# Fitting a nanobody to a ribosomal L25p protein

A tyrosine sits at the end of a strand in our target, a ribosomal L25p family protein from Actinomycetaceae. A nanobody covers it and reaches across neighbouring strands and loops.

Target: MADVIRLEATVRTDFGKGFARRSRMAGKVPAVVYGPNLAPVHVELPGHEVFMIVKNNRQATLSIAFDGKEQLAVIKDVQRHPVRRDILHVDLVAVEG

Starting nanobody: EVQLQASGGGLVQPGGSLRLSCAASGITFPIHITSWYRQAPGKQREVVATIARSGLTNYQDSVEGRFTISRDMAKNTVYLQMNSLKPEDTAVYFCNATIDPITAESYWGQGTQVTVSS

Predicted starting complex, target first:
């Protein structure tokens, strides 16, 4: 039926401006997943794949893979640099499978 | 330095109501995500409700329909209105806030005790 786009994610363990910048320079985009019964989980996503999804299929259902489990989610919000417009962070809201 | 102050706990009878407050200081712009958690003795801390900067709210199934998370942007304060309280809601309640999505640094308030018993 509807296709689900799978993204490999890494749970963030280091925070702050310096780490976030280094992560983005390494081609990752920080994101947060939250929703019903789900405490916010901060992750890093592959940046190019996120860019392509936001550009071409923003409404897609995503499967966020981290720590040996998968969480279905959709993009709720995209935070961009006000001048450069590159994606700085993404909000993902958990959905039922 | 960001500080969160949670308050409003107390002792109530089953069916009663309480309103918890989580007041933020040391910041001047909207908080990205604020969550209420609770921890009963001998149990792990669990999320109860979440409100995002957009206003989107989410609730744990066991409290949906009874609890309401809301905010006053002018006061940098997030509330948890707890109605129809049950003994299983007894716990220490904590607020947590992520101020900026990109840095993802978060802050915890001190706990406030909620006790529901006859």
């Amino acid at each position: 039926m509807a296709d689900v786009i799978r993204l490999e994610a890494t749970v963030r363990t280091d925070f702050g401006k310096g780490f976030a910048r280094r992560s983005r320079m390494a081609g990752k985009v920080p994101a947060v997943v939250y929703g019903p019964n789900l405490a916010p989980v901060h992750v890093e996503l592959p940046g190019h794949e996120v860019f392509m999804i936001v550009k071409n299929n923003r409404q897609a259902t995503l499967s966020i893979a981290f720590d040996g489990k998968e969480q279905l989610a959709v993009i709720k919000d995209v935070q961009r640099h006000p001048v450069r417009r590159d994606i700085l962070h993404v909000d993902l809201v958990a959905v039922e499978g | 330095e960001v500080q969160l102050q949670a308050s409003g706990g107390g002792l109530v009878q089953p069916g009663g109501s309480l309103r918890l407050s989580c007041a933020a200081s040391g910041i001047t712009f909207p908080i990205h995500i604020t969550s209420w958690y609770r921890q009963a003795p001998g149990k792990q801390r669990e999320v109860v409700a979440t409100i995002a900067r957009s206003g989107l709210t989410n609730y744990q199934d066991s409290v949906e329909g009874r609890f309401t998370i809301s905010r006053d942007m002018a006061k940098n304060t997030v509330y948890l209105q707890m109605n129809s309280l049950k003994p299983e809601d007894t716990a220490v309640y904590f607020c947590n806030a992520t101020i900026d999505p990109i840095t993802a640094e978060s802050y915890w308030g001190q706990g406030t005790q909620v006790t529901v018993s006859s």

All structures and outcomes here are computed, and no experiment backs the calls of stronger or weaker. Numbering runs sequentially along each chain, not by an antibody scheme, and all mutations are in the nanobody.

## CDR1 and the CDR3 tip

What does S35K do in CDR1, where serine only grazes the target's Pro40?

Result: The mutant is expected to be a much weaker binder, with no reliable docking arrangement. There may be no room for a long, charged lysine.

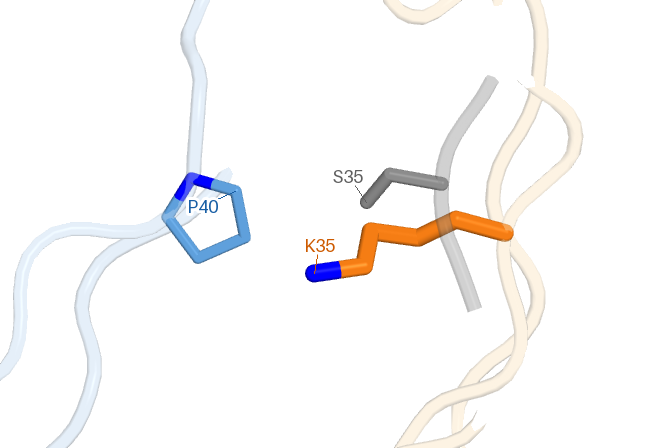
S35K beside target Pro40, with the old side chain gray, the new one orange and the target blue. Dashes in these pictures mark polar contacts in a single prediction; the text counts only contacts that most of the models share.

How does S54N/I102L fare? Ser54 in CDR2 brushes target Lys76, while Ile102 in CDR3 rests against target Leu88 and makes a backbone hydrogen bond to Arg12.

Result: A weaker binder is predicted. Leu102 keeps both contacts, but Asn54 finds no steady partner and the nanobody's Leu56 loses target Val93. Either mutation could be responsible.

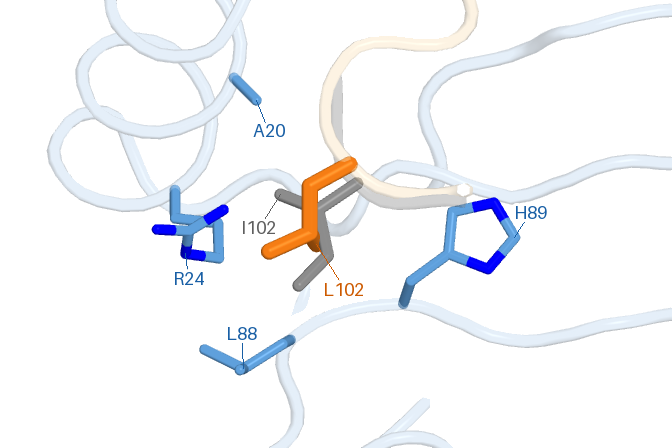
I102L among target Ala20, Arg24, Leu88 and His89.

What if I102D puts a charge where isoleucine meets target Leu88?

Result: This is expected to be a weaker binder. Asp102 keeps the backbone bond, touches target Ala20 and forms a salt bridge with Arg24. However, it leaves Leu88, and the nanobody's His32 loses its hydrogen bond to target Asp91. The salt bridge apparently cannot repay those losses.

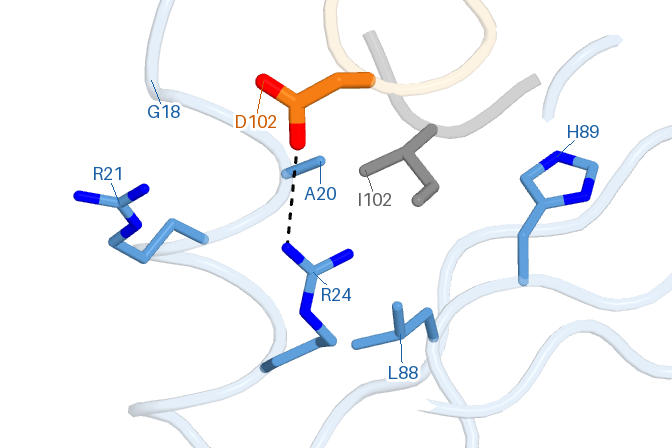
I102D near target Ala20, Arg21, Arg24 and Leu88.

What about P101V? This CDR3 proline lies against target Gln79 and His89, with a backbone hydrogen bond to the latter.

Result: Predicted binding is about the same, so proline stays. Valine retains only the packing against His89, suggesting the other contacts are dispensable.

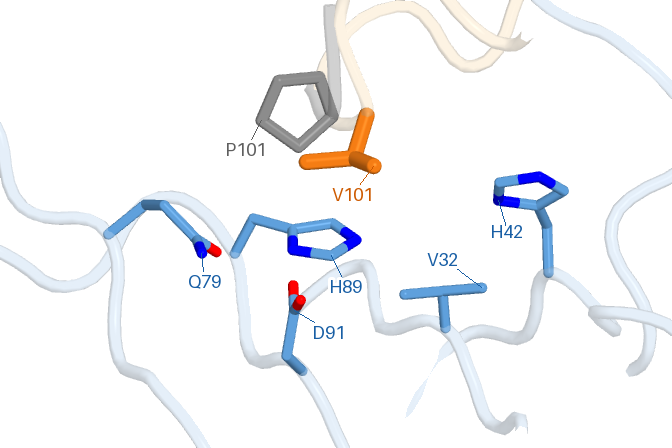
P101V with target Gln79, His89 and Asp91.

What happens when H32K/P101T replaces that proline along with the CDR1 histidine bonded to target Asp91?

Result: Binding is expected to be much weaker, and the complex has no dependable geometry. Lysine near aspartate evidently guarantees nothing, though the two mutations cannot be separated.

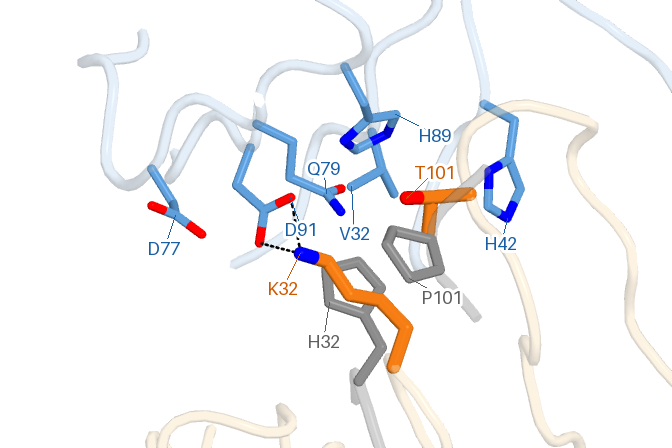
H32K/P101T near target Gln79, His89 and Asp91.

And I33A/Y59T? Ile33 in CDR1 covers target Val32 and Tyr34, while Tyr59 in CDR2 skims target Pro36 and Asn37.

Result: The prediction is a much weaker binder that cannot be placed with confidence. Alanine may leave a hydrophobic gap, although Y59T could contribute.

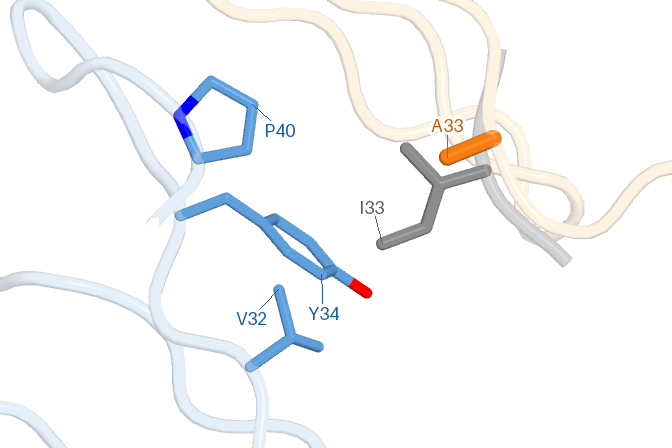
I33A facing target Val32, Tyr34 and Pro40.

## CDR2 and CDR3 across the site

What comes of S54N/N58D/I102L/T103S? Besides the pair seen earlier, it replaces Asn58, which lies on target Gly35 and Pro36, and Thr103, which touches target Gly16 and Lys17 and makes backbone hydrogen bonds to Arg12 and Gly16.

Result: This combination is expected to be a weaker binder. The mutated positions keep their contacts, and the nanobody's Asp100 gains a salt bridge to target Lys17, so the contacts do not explain the decline.

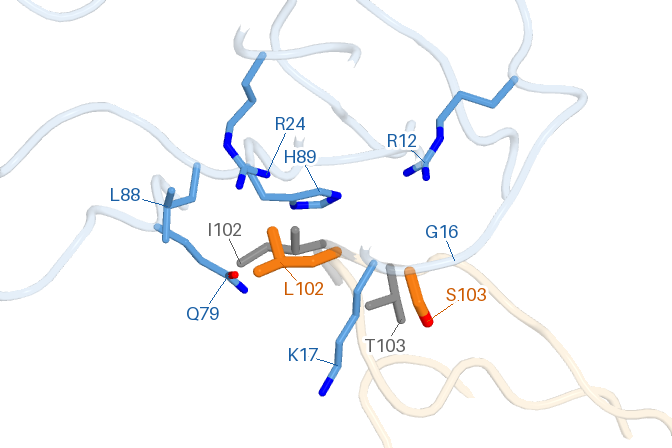
I102L/T103S with target Arg12, Gly16, Lys17 and Leu88.

How about Y59F/P101M, changing the tyrosine near target Pro36 and the proline on target Gln79 and His89?

Result: Modelled binding weakens. Phe59 remains peripheral, Met101 keeps the packing without the backbone bond, and the nanobody's Thr98 gains a hydrogen bond to target His42. Valine lost the same backbone bond harmlessly, so methionine's length or Y59F seems a likelier cause.

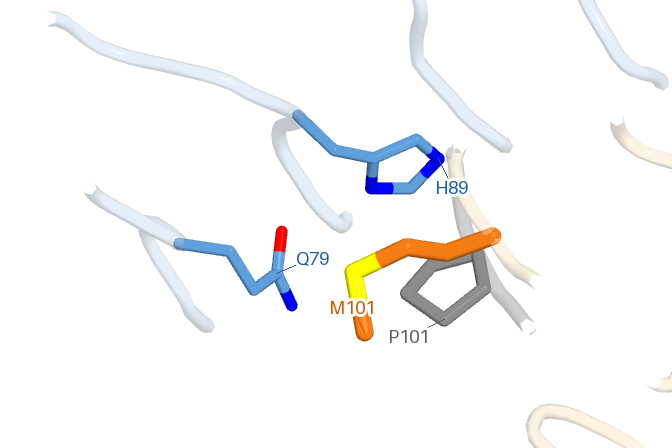
P101M against target Gln79 and His89.

Does T50Q/L56F/Y59R/I102V shift the balance? Thr50 and Tyr59 lightly touch the target's Pro36 to Pro40 loop, Leu56 meets target Lys76 and Val93, and Ile102 meets target Leu88.

Result: It is expected to be a comparable binder and is not kept. Phe56 adds target Tyr34, Val102 preserves isoleucine's contacts, and His32 settles against target Asp91. Gln50 and Arg59 make only glancing contacts. The mutations may be neutral or may cancel out.

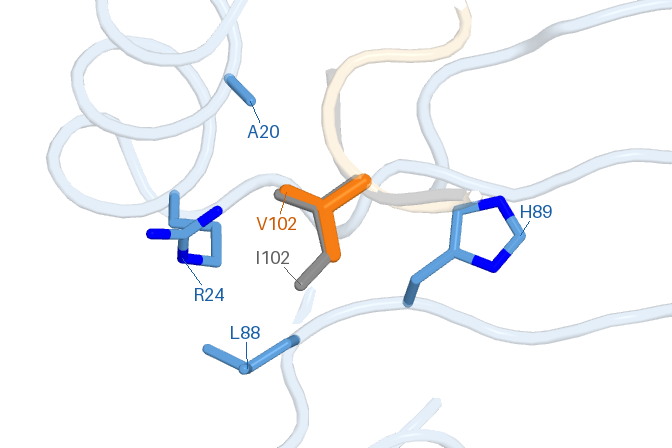
I102V among target Ala20, Arg24, Leu88 and His89.

What does N58D/T98S do, with Asn58 on target Gly35 and Pro36, and Thr98 just reaching target His42?

Result: A much weaker binder is expected, with no trustworthy bound structure. An earlier mutant carrying Asp58 still docked, which points toward T98S or the pairing.

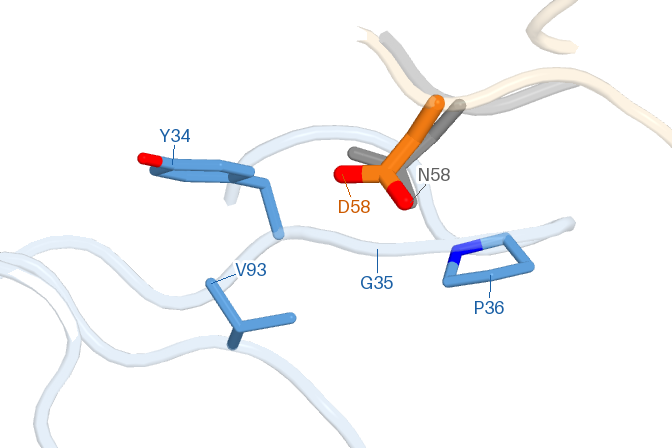
N58D beside target Tyr34, Gly35, Pro36 and Val93.

What about S54T/L56F/I102L/A104T? It revisits the positions facing target Lys76, Val93 and Leu88, and enlarges Ala104, which sits against target Phe15 and His42.

Result: The mutant is predicted to bind more weakly. Thr54 reaches target Asp77 and Phe56 adds target Tyr34, but Leu102 loses its backbone bond. Thr104 trades its packing for a hydrogen bond to target Arg12, and its bulk may displace the loop.

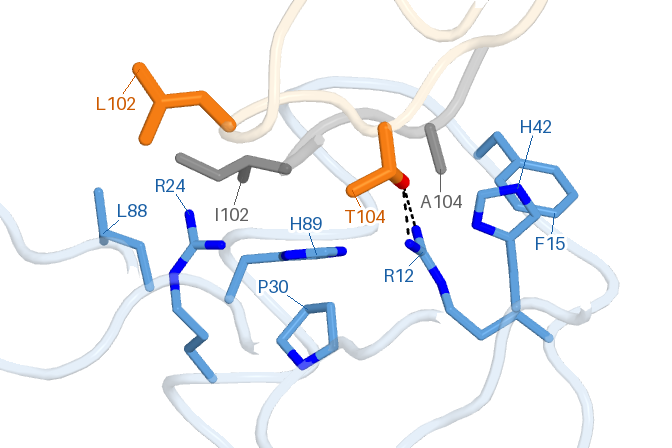
I102L/A104T with target Arg12, Phe15, His42 and Leu88.

How does S35F/T103E change things, given that Ser35 borders target Pro40 and Thr103 lies along target Gly16 and Lys17?

Result: Expected binding falls sharply, and no convincing complex emerges. As with S35K, crowding at position 35 is plausible, but the glutamate may also matter.

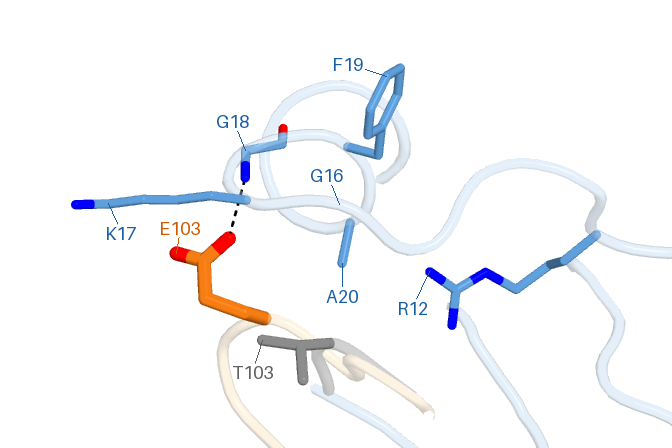
T103E beside target Arg12, Gly16 and Lys17.

And A52Q/E105I, where Ala52 contacts target Tyr34 and Glu105 contacts target Phe15 and Gly16?

Result: This too is expected to be a much weaker binder, with an uncertain docking position. Glutamine might crowd the tyrosine, though neither mutation is tested alone.

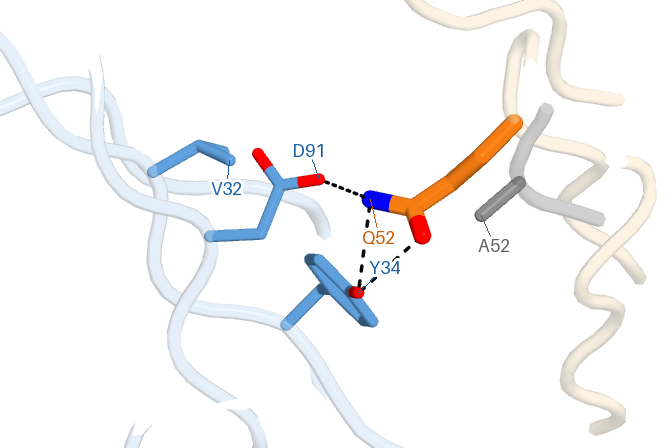
A52Q near target Val32, Tyr34 and Asp91.

## Around the target's Gly16 and Pro40 loops

What does T103S do alone, removing a methyl group beside target Gly16 and Lys17?

Result: It is expected to be a stronger binder and becomes the best design so far. Serine makes the same backbone bonds and packing contacts, leaving the gain unexplained.

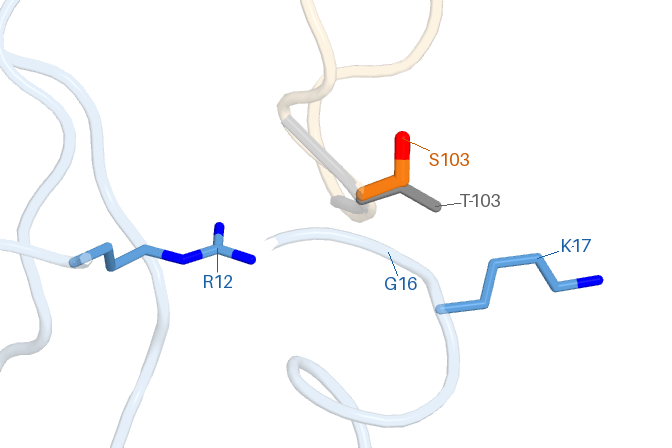
T103S with target Arg12, Gly16 and Lys17.

With Ser103 in place, how does N58L/T98I fare? It replaces the asparagine on target Gly35 and Pro36 and the threonine grazing target His42.

Result: A stronger binder is predicted, and both mutations carry forward. Leu58 adds target Tyr34, while Ile98 fits against target Pro40 and His42. In the framework, Val47 gains target Asn37 and Gln60 forms a backbone bond with target Pro36. Meanwhile Ala52 leaves target Tyr34, and backbone bonds from Tyr59 to target Asn37 and from Ser103 to target Arg12 disappear. Better hydrophobic coverage of the target's rings probably outweighs these losses.

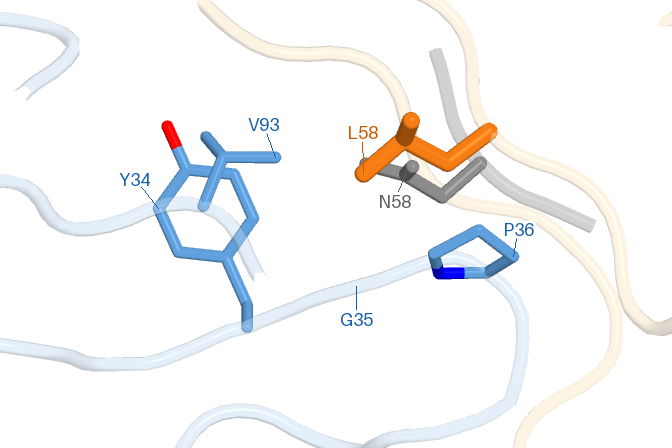
N58L beside target Tyr34, Gly35, Pro36 and Val93.

What follows from adding F29S/I33L/S103T/A104G? Phe29 has no steady partner, Ile33 covers target Val32 and Tyr34, Ser103 holds target Gly16, and Ala104 meets target Phe15 and His42.

Result: This mutant is expected to be a stronger binder than the best design so far, and replaces it. Leu33 extends to target Pro40, Thr103 regains target Lys17, Gly104 only brushes target Arg12 and Phe15, and Ser29 remains unengaged. Pro101 switches its backbone bond from target His89 to Arg12. Glycine may let CDR3 resettle, but no single mutation can take the credit.

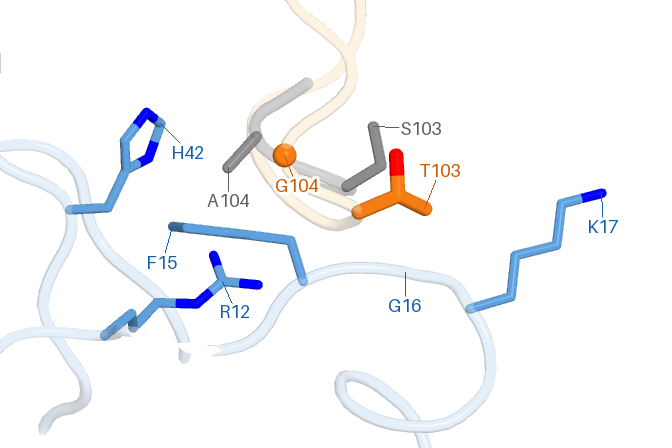
S103T/A104G with target Arg12, Phe15, Gly16, Lys17 and His42.

## The whole interface

That last mutant is the overall best. With position 103 back at threonine, it carries F29S/I33L/N58L/T98I/A104G. Its interface is confidently modelled, and it is expected to be a much stronger binder than the starting nanobody.

Final nanobody: EVQLQASGGGLVQPGGSLRLSCAASGITSPIHLTSWYRQAPGKQREVVATIARSGLTLYQDSVEGRFTISRDMAKNTVYLQMNSLKPEDTAVYFCNAIIDPITGESYWGQGTQVTVSS

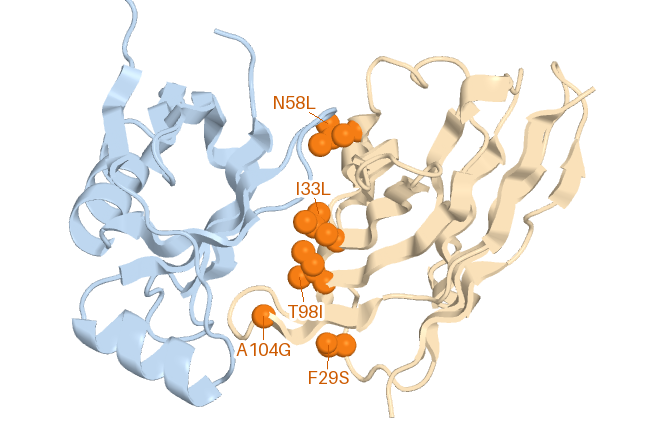
The final complex, with the target pale blue, the nanobody pale orange and side chains that differ from the start as orange spheres.

The predictions favor medium-sized hydrophobic side chains at nanobody positions 33, 58 and 98, covering the target from Val32 and Tyr34 to Pro40 and His42, and another at 102 against target Leu88. Polar anchors complete this surface: His32 bonds to target Asp91 and Asp61 to target Asn37. In CDR3, they favor backbone bonds to target Arg12 and Gly16, with proline or valine at 101, serine or threonine at 103, and a small residue at 104.

They disfavor bulk at 35 and aspartate at 102. Shrinking 33 or enlarging 52 also looks risky, though that evidence comes only from combined mutations.